# Shaping a minibinder against a lipoyl-binding domain

Let's begin with a phenylalanine. It sits on a strand of our target, a lipoyl-binding domain-containing protein from a Planctomycetaceae bacterium, and it is the one aromatic hydrocarbon ring in a site made largely of aliphatic side chains and loops. Facing it is a minibinder of 67 residues. Every structure and outcome we'll discuss is a computed prediction, and nothing has been measured in an assay.

Here is the target: MMTPIVLPNLGAQEHQIRLVQWLVDTGDRVLEGDRVAEVLVGGVLFHVAAPAEGVVQRTIESEGTPLDSHVQLGFIESESR

And here is the starting binder: MTIRFKLSDRALVKITEEDGVITFRAAVKINGVVYYLSSRSTSPDREYNRRKLERFLRIIRSLLAQN

Modelled complex:
């Protein structure tokens, strides 16, 4: 089971959106609600929470990377049993 | 000093002031996912801090409107 880690719809925003840092590494186990990434939106820090329990897979790795609205940062891999 | 209020059923805001630092925090729920927002100021300028809060709230309201 794979659950995507996504940014919400930011619309036609003029805000600079940047990945500041991941708070977890690929392979780390997280619980639903754990903070996994820090993103900067127009001078405001966003902390993205894990949408499910499981193992994190980071897709966007580079800190400071400019991001688009709706971008997927990574995903949570959960047991299907 | 701590102030808490709801912007909507999906957004809670908390403002704290401690040792000259003002911190603006929010939790916003969109499609079952919670996003945490924060901003802070160490400025003593009241007008600057008011404008910073207004920008913080504007971002939250924009998120709620778009989602």
């Amino acid at each position: 089971m794979m659950t995507p880690i996504v940014l919400p719809n930011l619309g036609a925003q003029e805000h600079q959106i940047r990945l500041v840092q991941w708070l977890v590494d690929t392979g780390d186990r997280v619980l639903e609600g754990d903070r996994v990434a820090e993103v900067l939106v127009g001078g405001v820090l966003f902390h993205v929470a894990a949408p499910a329990e499981g193992v994190v897979q980071r897709t966007i790795e580079s800190e400071g990377t400019p991001l688009d609205s709706h971008v997927q940062l990574g995903f949570i891999e959960s047991e299907s049993r | 000093m701590t102030i808490r209020f709801k912007l909507s059923d999906r957004a809670l805001v908390k403002i704290t002031e401690e040792d000259g630092v003002i911190t603006f925090r929010a939790a916003v729920k969109i499609n079952g996912v919670v996003y945490y927002l924060s901003s802070r100021s160490t400025s003593p300028d009241r007008e600057y801090n008011r404008r910073k809060l207004e920008r913080f709230l504007r971002i939250i309201r924009s998120l709620l409107a778009q989602n």

That phenylalanine is Phe46. The binder's fourth strand runs alongside it, with Tyr36 and Ser38 making backbone hydrogen bonds to the target's His47 and Leu45. The binder's helix covers the target's Val44 and Phe46 and reaches the loop from Pro8 to Gly11. Each variant carries one edit and is compared with the parent, the best design so far.

## Leu37 to Ala

With Leu37 to Ala, affinity probably stays level with the parent's. This leucine, on the binder's pairing strand, rests against the target's Val44 and Phe46, and alanine reaches only Phe46. The binder's Tyr35 loses that ring, but its Ile59 and Ile60 now touch it, which may make up for the missing carbons. We keep leucine.

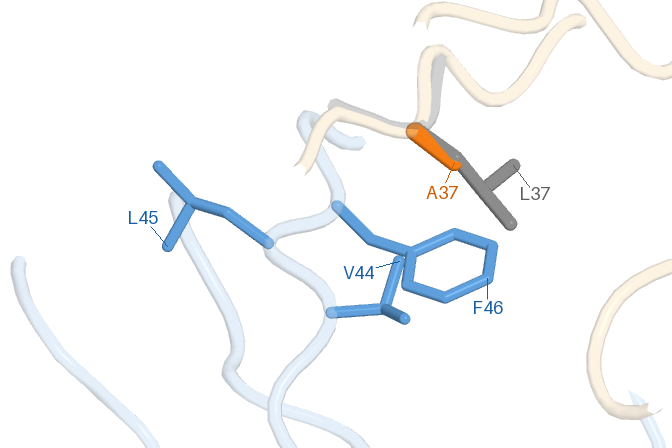
Leu37 to Ala beside the target's Val44, Leu45 and Phe46, with the old side chain gray, the new one orange and target residues blue. Each close-up shows one of several predicted models, with close polar atoms joined by dashes; the text goes by what most predictions agree on, which may be fewer bonds.

## Tyr36 to Phe

Next door, given Tyr36 to Phe, predicted binding is unchanged. Without the hydroxyl, the side chain stops packing against the target's His47, but it still lies on Arg35 and the backbone bond to His47 survives. The hydroxyl seems dispensable, and the parent stands.

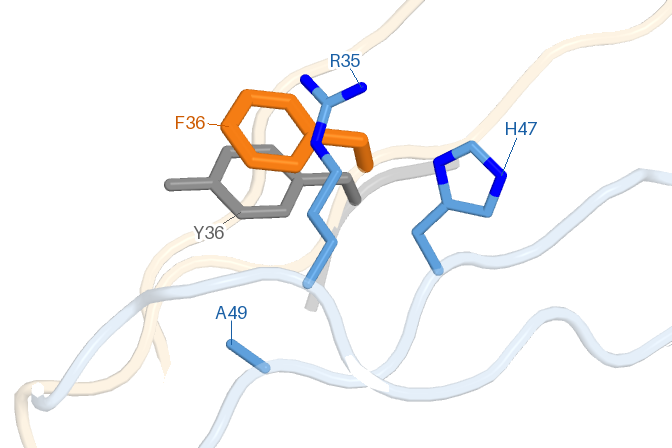
Tyr36 to Phe near the target's Arg35, His47 and Ala49.

## Arg55 to Gln

Set the Arg55 to Gln variant against the parent, and its modelled binding is superior. The arginine, on the binder's helix, has no lasting contact with the target, whereas glutamine settles against the target's His15. A neutral side chain may simply sit more comfortably there than a long, charged one. This becomes our parent.

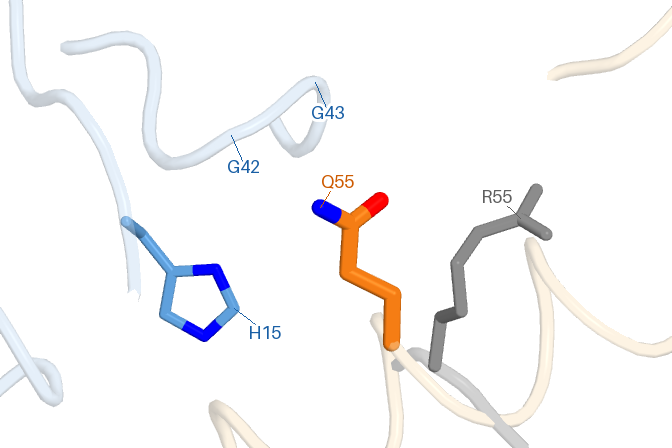
Arg55 to Gln with the target's His15, Gly42 and Gly43.

## Ile59 to Leu

One helical turn along, we try Ile59 to Leu, and the computed binding is on par with the parent's. Isoleucine touches the target's His15, Val41 and Val44. Leucine holds on to Val44 and trades the other two for Phe46, while contacts elsewhere come and go. Either shape appears to cover this greasy patch adequately, so isoleucine stays.

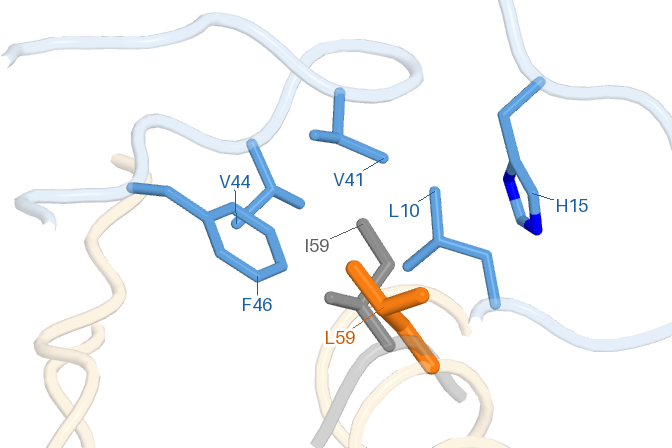
Ile59 to Leu among the target's Leu10, His15, Val41, Val44 and Phe46.

## Leu63 to Tyr

For Leu63 to Tyr, the interface is predicted to bind far worse. The binder's leucine nestles among the target's Pro8, Leu10 and Phe46. With tyrosine, the binder cannot be placed on the target with any confidence, so we have no new contacts to inspect. A large ring with a polar tip plausibly doesn't fit this hydrophobic hollow. We drop the edit.

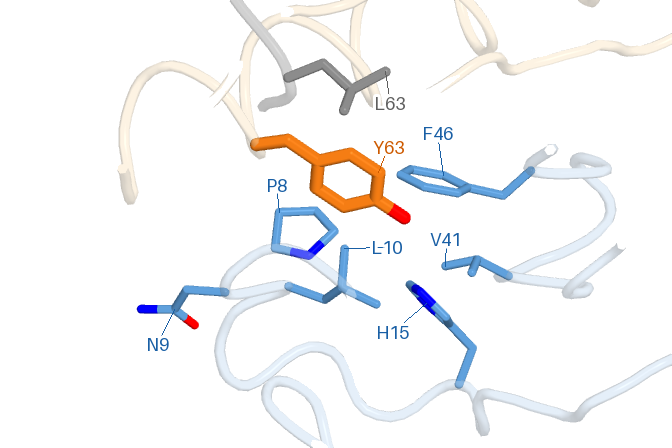
Leu63 to Tyr with the target's Pro8, Leu10, Phe46 and nearby residues.

## Val33 to Leu

The interface with Val33 to Leu is likely far better than the parent's. We're now at the start of the binder's pairing strand, where valine only grazes the target's Glu32 and Ala49. Leucine reaches one carbon farther and packs against Glu32 and Pro51. That reach probably turns a loose edge into a snug one, and we carry the edit forward.

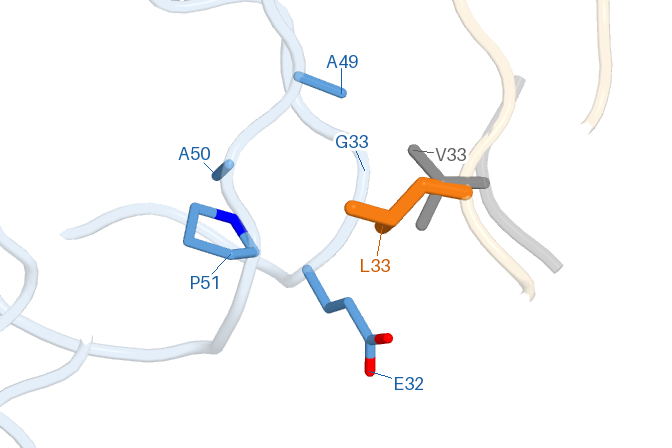
Val33 to Leu facing the target's Glu32, Ala49 and Pro51.

## Leu33 to Met

With Leu33 to Met, affinity probably sinks below the parent's. Methionine keeps the target's Pro51 and touches Ala49, but lets go of Glu32. Contacts also shift at the end of the helix, where the binder's Leu63 and Gln66 both lose the target's Pro8. A flexible, unbranched chain may fill this spot less well than leucine, which we retain.

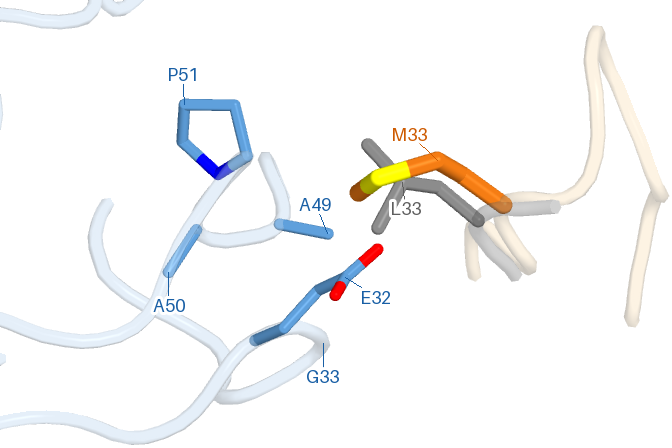
Leu33 to Met beside the target's Glu32, Ala49 and Pro51.

## Gln55 to Met

Given Gln55 to Met, computed binding holds steady. Methionine leans on the target's His15 just as glutamine does, although the binder's Ile59 slips away from that histidine. So the earlier gain probably doesn't depend on the amide, since another neutral side chain of similar length serves as well. Glutamine remains.

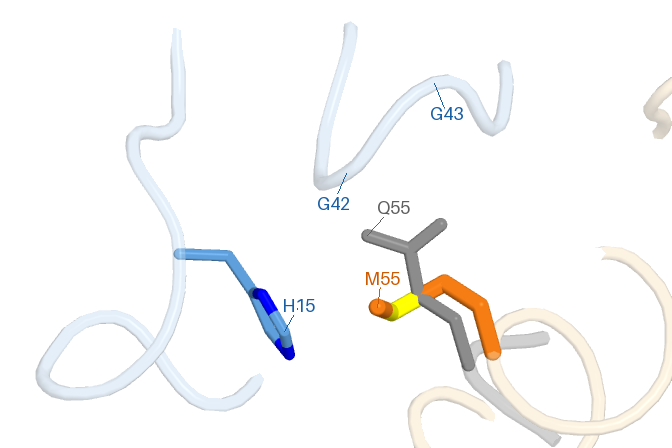
Gln55 to Met near the target's His15, Gly42 and Gly43.

## Leu37 to Met

Compare Leu37 to Met with the parent, and the two are indistinguishable in predicted binding. Methionine touches the same target residues as leucine, Val44 and Phe46, while the end of the binder's helix exchanges some contacts for others. With alanine also accepted, this position looks forgiving about the size of a nonpolar side chain. The parent is unchanged.

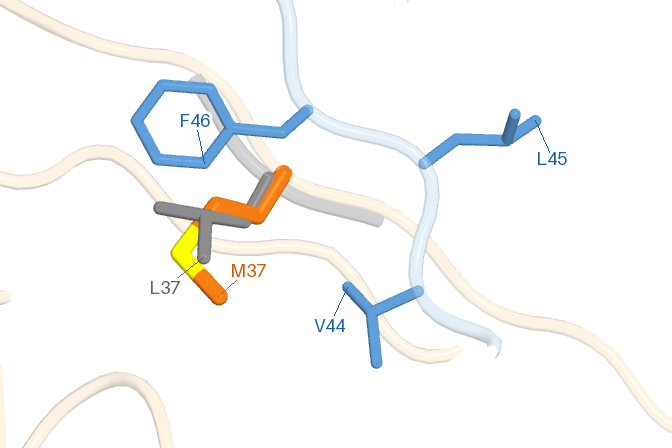
Leu37 to Met alongside the target's Val44, Leu45 and Phe46.

## Leu63 to His

Now take Leu63 to His, whose modelled binding is far weaker than the parent's. In the parent, leucine packs against the target's Pro8, Leu10 and Phe46, and its backbone bonds to Asn9. Histidine leaves us without a trustworthy model of the complex. It is smaller than tyrosine, but both are rigid rings bearing polar groups, and this hollow may have no way to accommodate them. Leucine stays.

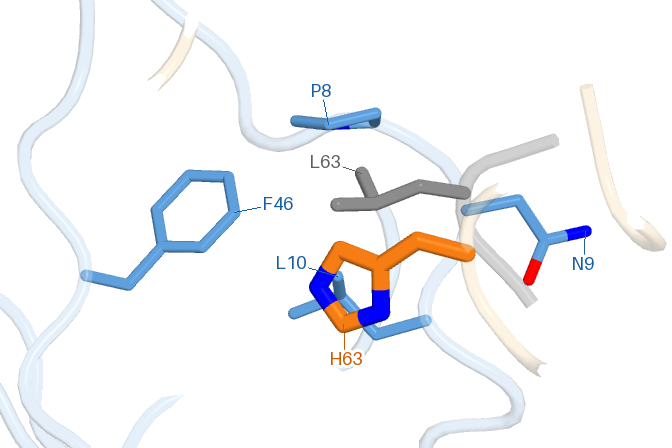
Leu63 to His with the target's Pro8, Asn9, Leu10 and Phe46.

## Ile59 to Glu

For Ile59 to Glu, we expect the interface to bind much worse. Glutamate makes a hydrogen bond to the target's His15 and still touches Val44, but Val41 is lost, and the binder's Leu63 parts from the target's Leu10. Notice that a new hydrogen bond need not pay for itself. Pulling a carboxylate out of water, at a spot that suits isoleucine and leucine, probably costs more than the bond returns. We set it aside.

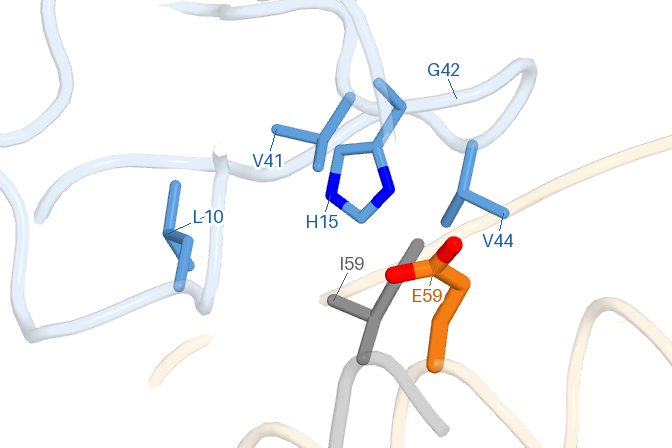
Ile59 to Glu among the target's Leu10, His15, Val41, Gly42 and Val44.

## Leu63 to Val

With Leu63 to Val, the interface is likely about as good as the parent's. Valine keeps only the target's Leu10, giving up Pro8, Phe46 and the backbone bond to Asn9. Other contacts appear, including the binder's Ile30 on the target's Pro8. Apparently the hollow can be underfilled by an aliphatic side chain, even though it rejects both polar rings. We stay with leucine.

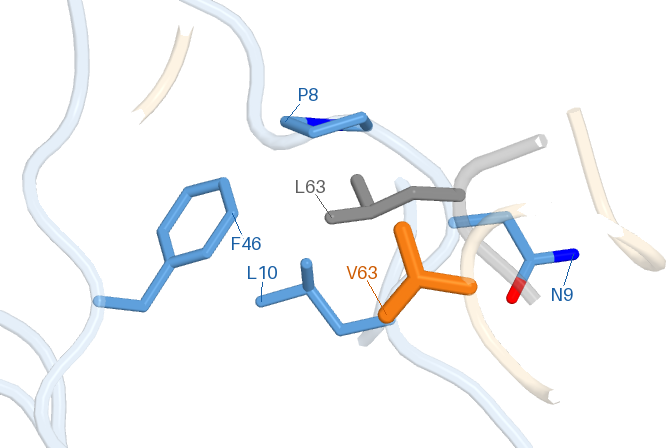
Leu63 to Val facing the target's Pro8, Asn9, Leu10 and Phe46.

## Gln66 to Asn

With Gln66 to Asn, affinity probably rises above the parent's. Near the end of the binder's helix, glutamine touches the target's Pro8 and Asn9 and bonds to the Asn9 backbone. Asparagine gives up that bond and lies against Asn9 and Gly11. Meanwhile the binder's Gln55 and Ser62 gain hydrogen bonds to the backbone of the target's Gly42 and Leu10, and its Ile30 reaches Pro8. The benefit may come from a better seating of the helix as a whole. This is the new parent.

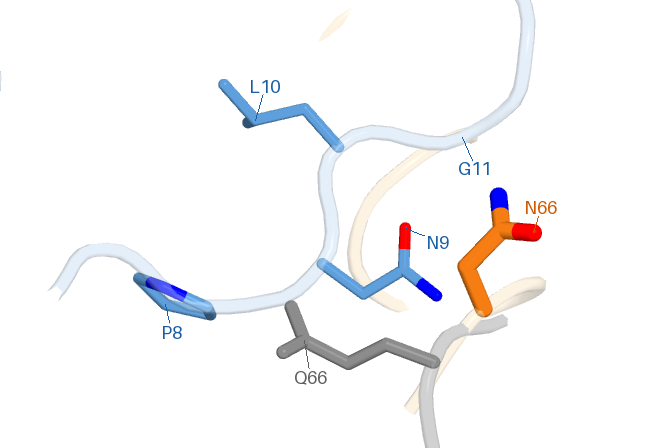
Gln66 to Asn along the target's loop of Pro8, Asn9, Leu10 and Gly11.

## Arg58 to His

Given Arg58 to His, predicted binding stays about where it is. This helix arginine has no persistent partner on the target, and histidine merely brushes the target's His15. The hydrogen bonds just gained by the binder's Gln55 and Ser62 disappear at no evident cost, which cautions us against giving them much credit. We keep arginine.

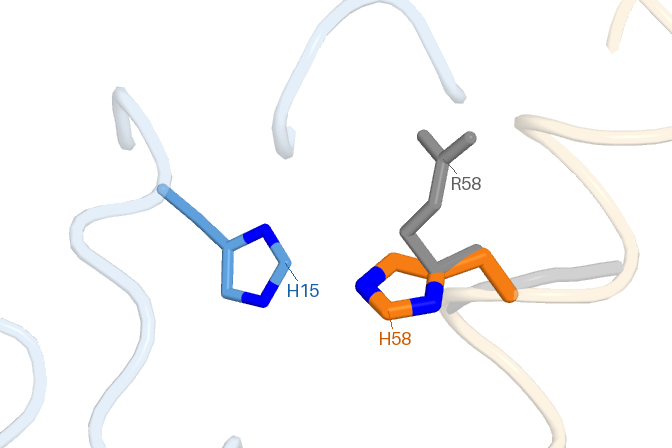
Arg58 to His near the target's His15.

## Leu33 to Phe

Set Leu33 to Phe beside the parent, and its computed binding is greatly inferior. In this parent, leucine packs against the target's Glu32 and Ala49. Phenylalanine touches only Pro51, and the binder's Tyr35 loses Ala49 too. The ring is probably too bulky to sit where leucine does. Of the four side chains we've seen here, only leucine packs properly against Glu32, and it stays.

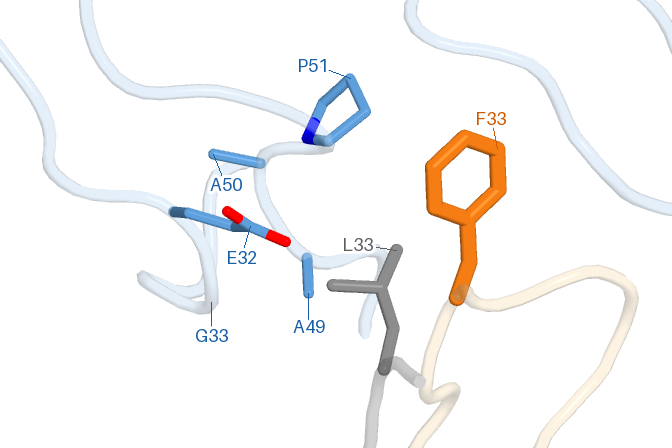
Leu33 to Phe with the target's Glu32, Ala49 and Pro51.

## Ser39 to Met

Here is Ser39 to Met, with predicted binding that matches the parent's. At this end of the binder's pairing strand, serine just skims the target's Gly43 and Val44, and methionine does no more. The added hydrophobic length seems to find nothing to bury itself against, so serine remains.

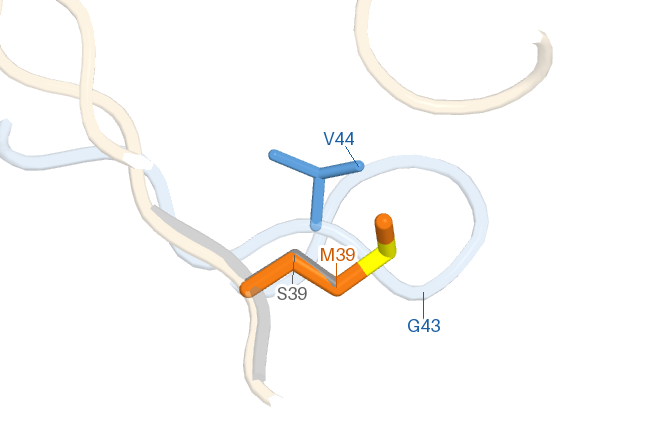
Ser39 to Met beside the target's Gly43 and Val44.

## Ser38 to Ile

For Ser38 to Ile, the modelled interface binds no differently. Both residues make the same backbone hydrogen bond with the target's Leu45, and isoleucine adds no packing. The contribution here appears to come from the main chain, which either residue supplies. The parent carries on.

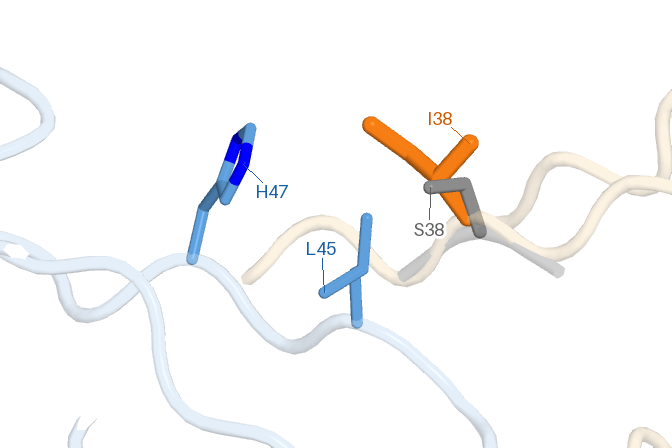
Ser38 to Ile opposite the target's Leu45 and His47.

## Phe56 to Trp

The interface with Phe56 to Trp is likely far worse than the parent's. Both rings extend from the binder's helix to the target's Val44, so the contacts don't explain the drop. The larger indole might crowd the space between the binder's helix and sheet, but that is conjecture. We keep phenylalanine.

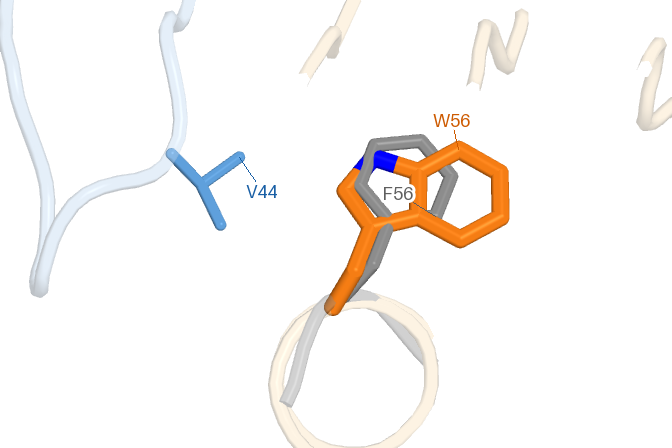
Phe56 to Trp against the target's Val44.

## Asn66 to Lys

With Asn66 to Lys, affinity probably stays close to the parent's. Lysine preserves the contacts with the target's Asn9 and Gly11 and adds a salt bridge to Glu14, while the binder's Ser62 and Leu63 lose their contacts with Leu10. A salt bridge at the rim competes with water and may be worth little. And since lysine does as well as asparagine, shortness alone can't explain asparagine's edge over glutamine. Asparagine stays.

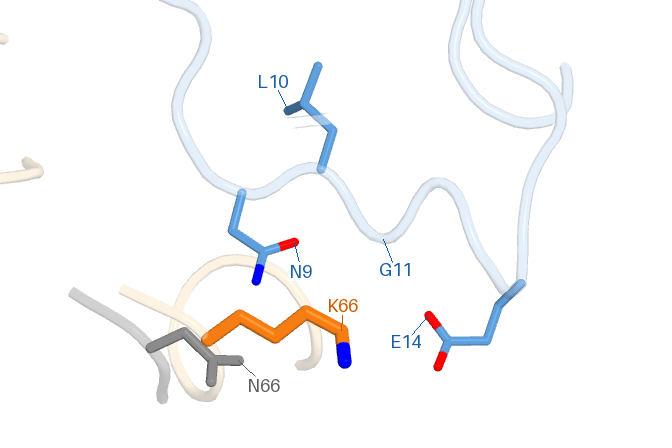
Asn66 to Lys with the target's Asn9, Leu10, Gly11 and Glu14.

## The resulting design

The best design overall carries Arg55 to Gln, Val33 to Leu and Gln66 to Asn. It is predicted to bind far better than the starting binder, and its interface is modelled with confidence.

Here is its sequence: MTIRFKLSDRALVKITEEDGVITFRAAVKINGLVYYLSSRSTSPDREYNRRKLEQFLRIIRSLLANN

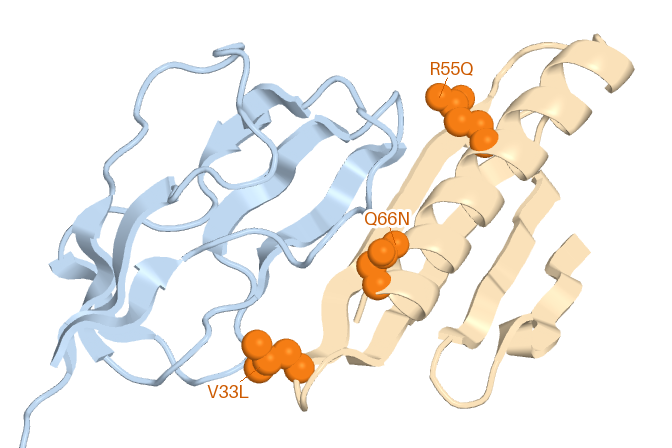
The whole final complex, with the target pale blue, the binder pale orange and the side chains that differ from the start as orange spheres.

## What this target wants

The predictions favor a binder strand paired with the target's Leu45 and His47, through the backbone of binder positions 38 and 36, where the side chain has some latitude. Around the target's Phe46, Val44, Leu10 and Pro8, they favor a nonpolar cover. On the binder, that means Tyr35 as it stands, leucine, methionine or alanine at 37, phenylalanine at 56, isoleucine or leucine at 59, and leucine or valine at 63.

At the edges, they favor leucine specifically at binder position 33, against the target's Glu32, and neutral glutamine or methionine over arginine at 55, near the target's His15 and Gly42. At 66, asparagine or lysine suits the target's Asn9 and Gly11. The edits tried at 39 and 58 make little difference.

Finally, the predictions warn against tyrosine or histidine at 63, glutamate at 59, tryptophan at 56, and phenylalanine or, less severely, methionine at 33. In these models the target rewards a close fit, and extra bulk or an added polar bond is no substitute for it.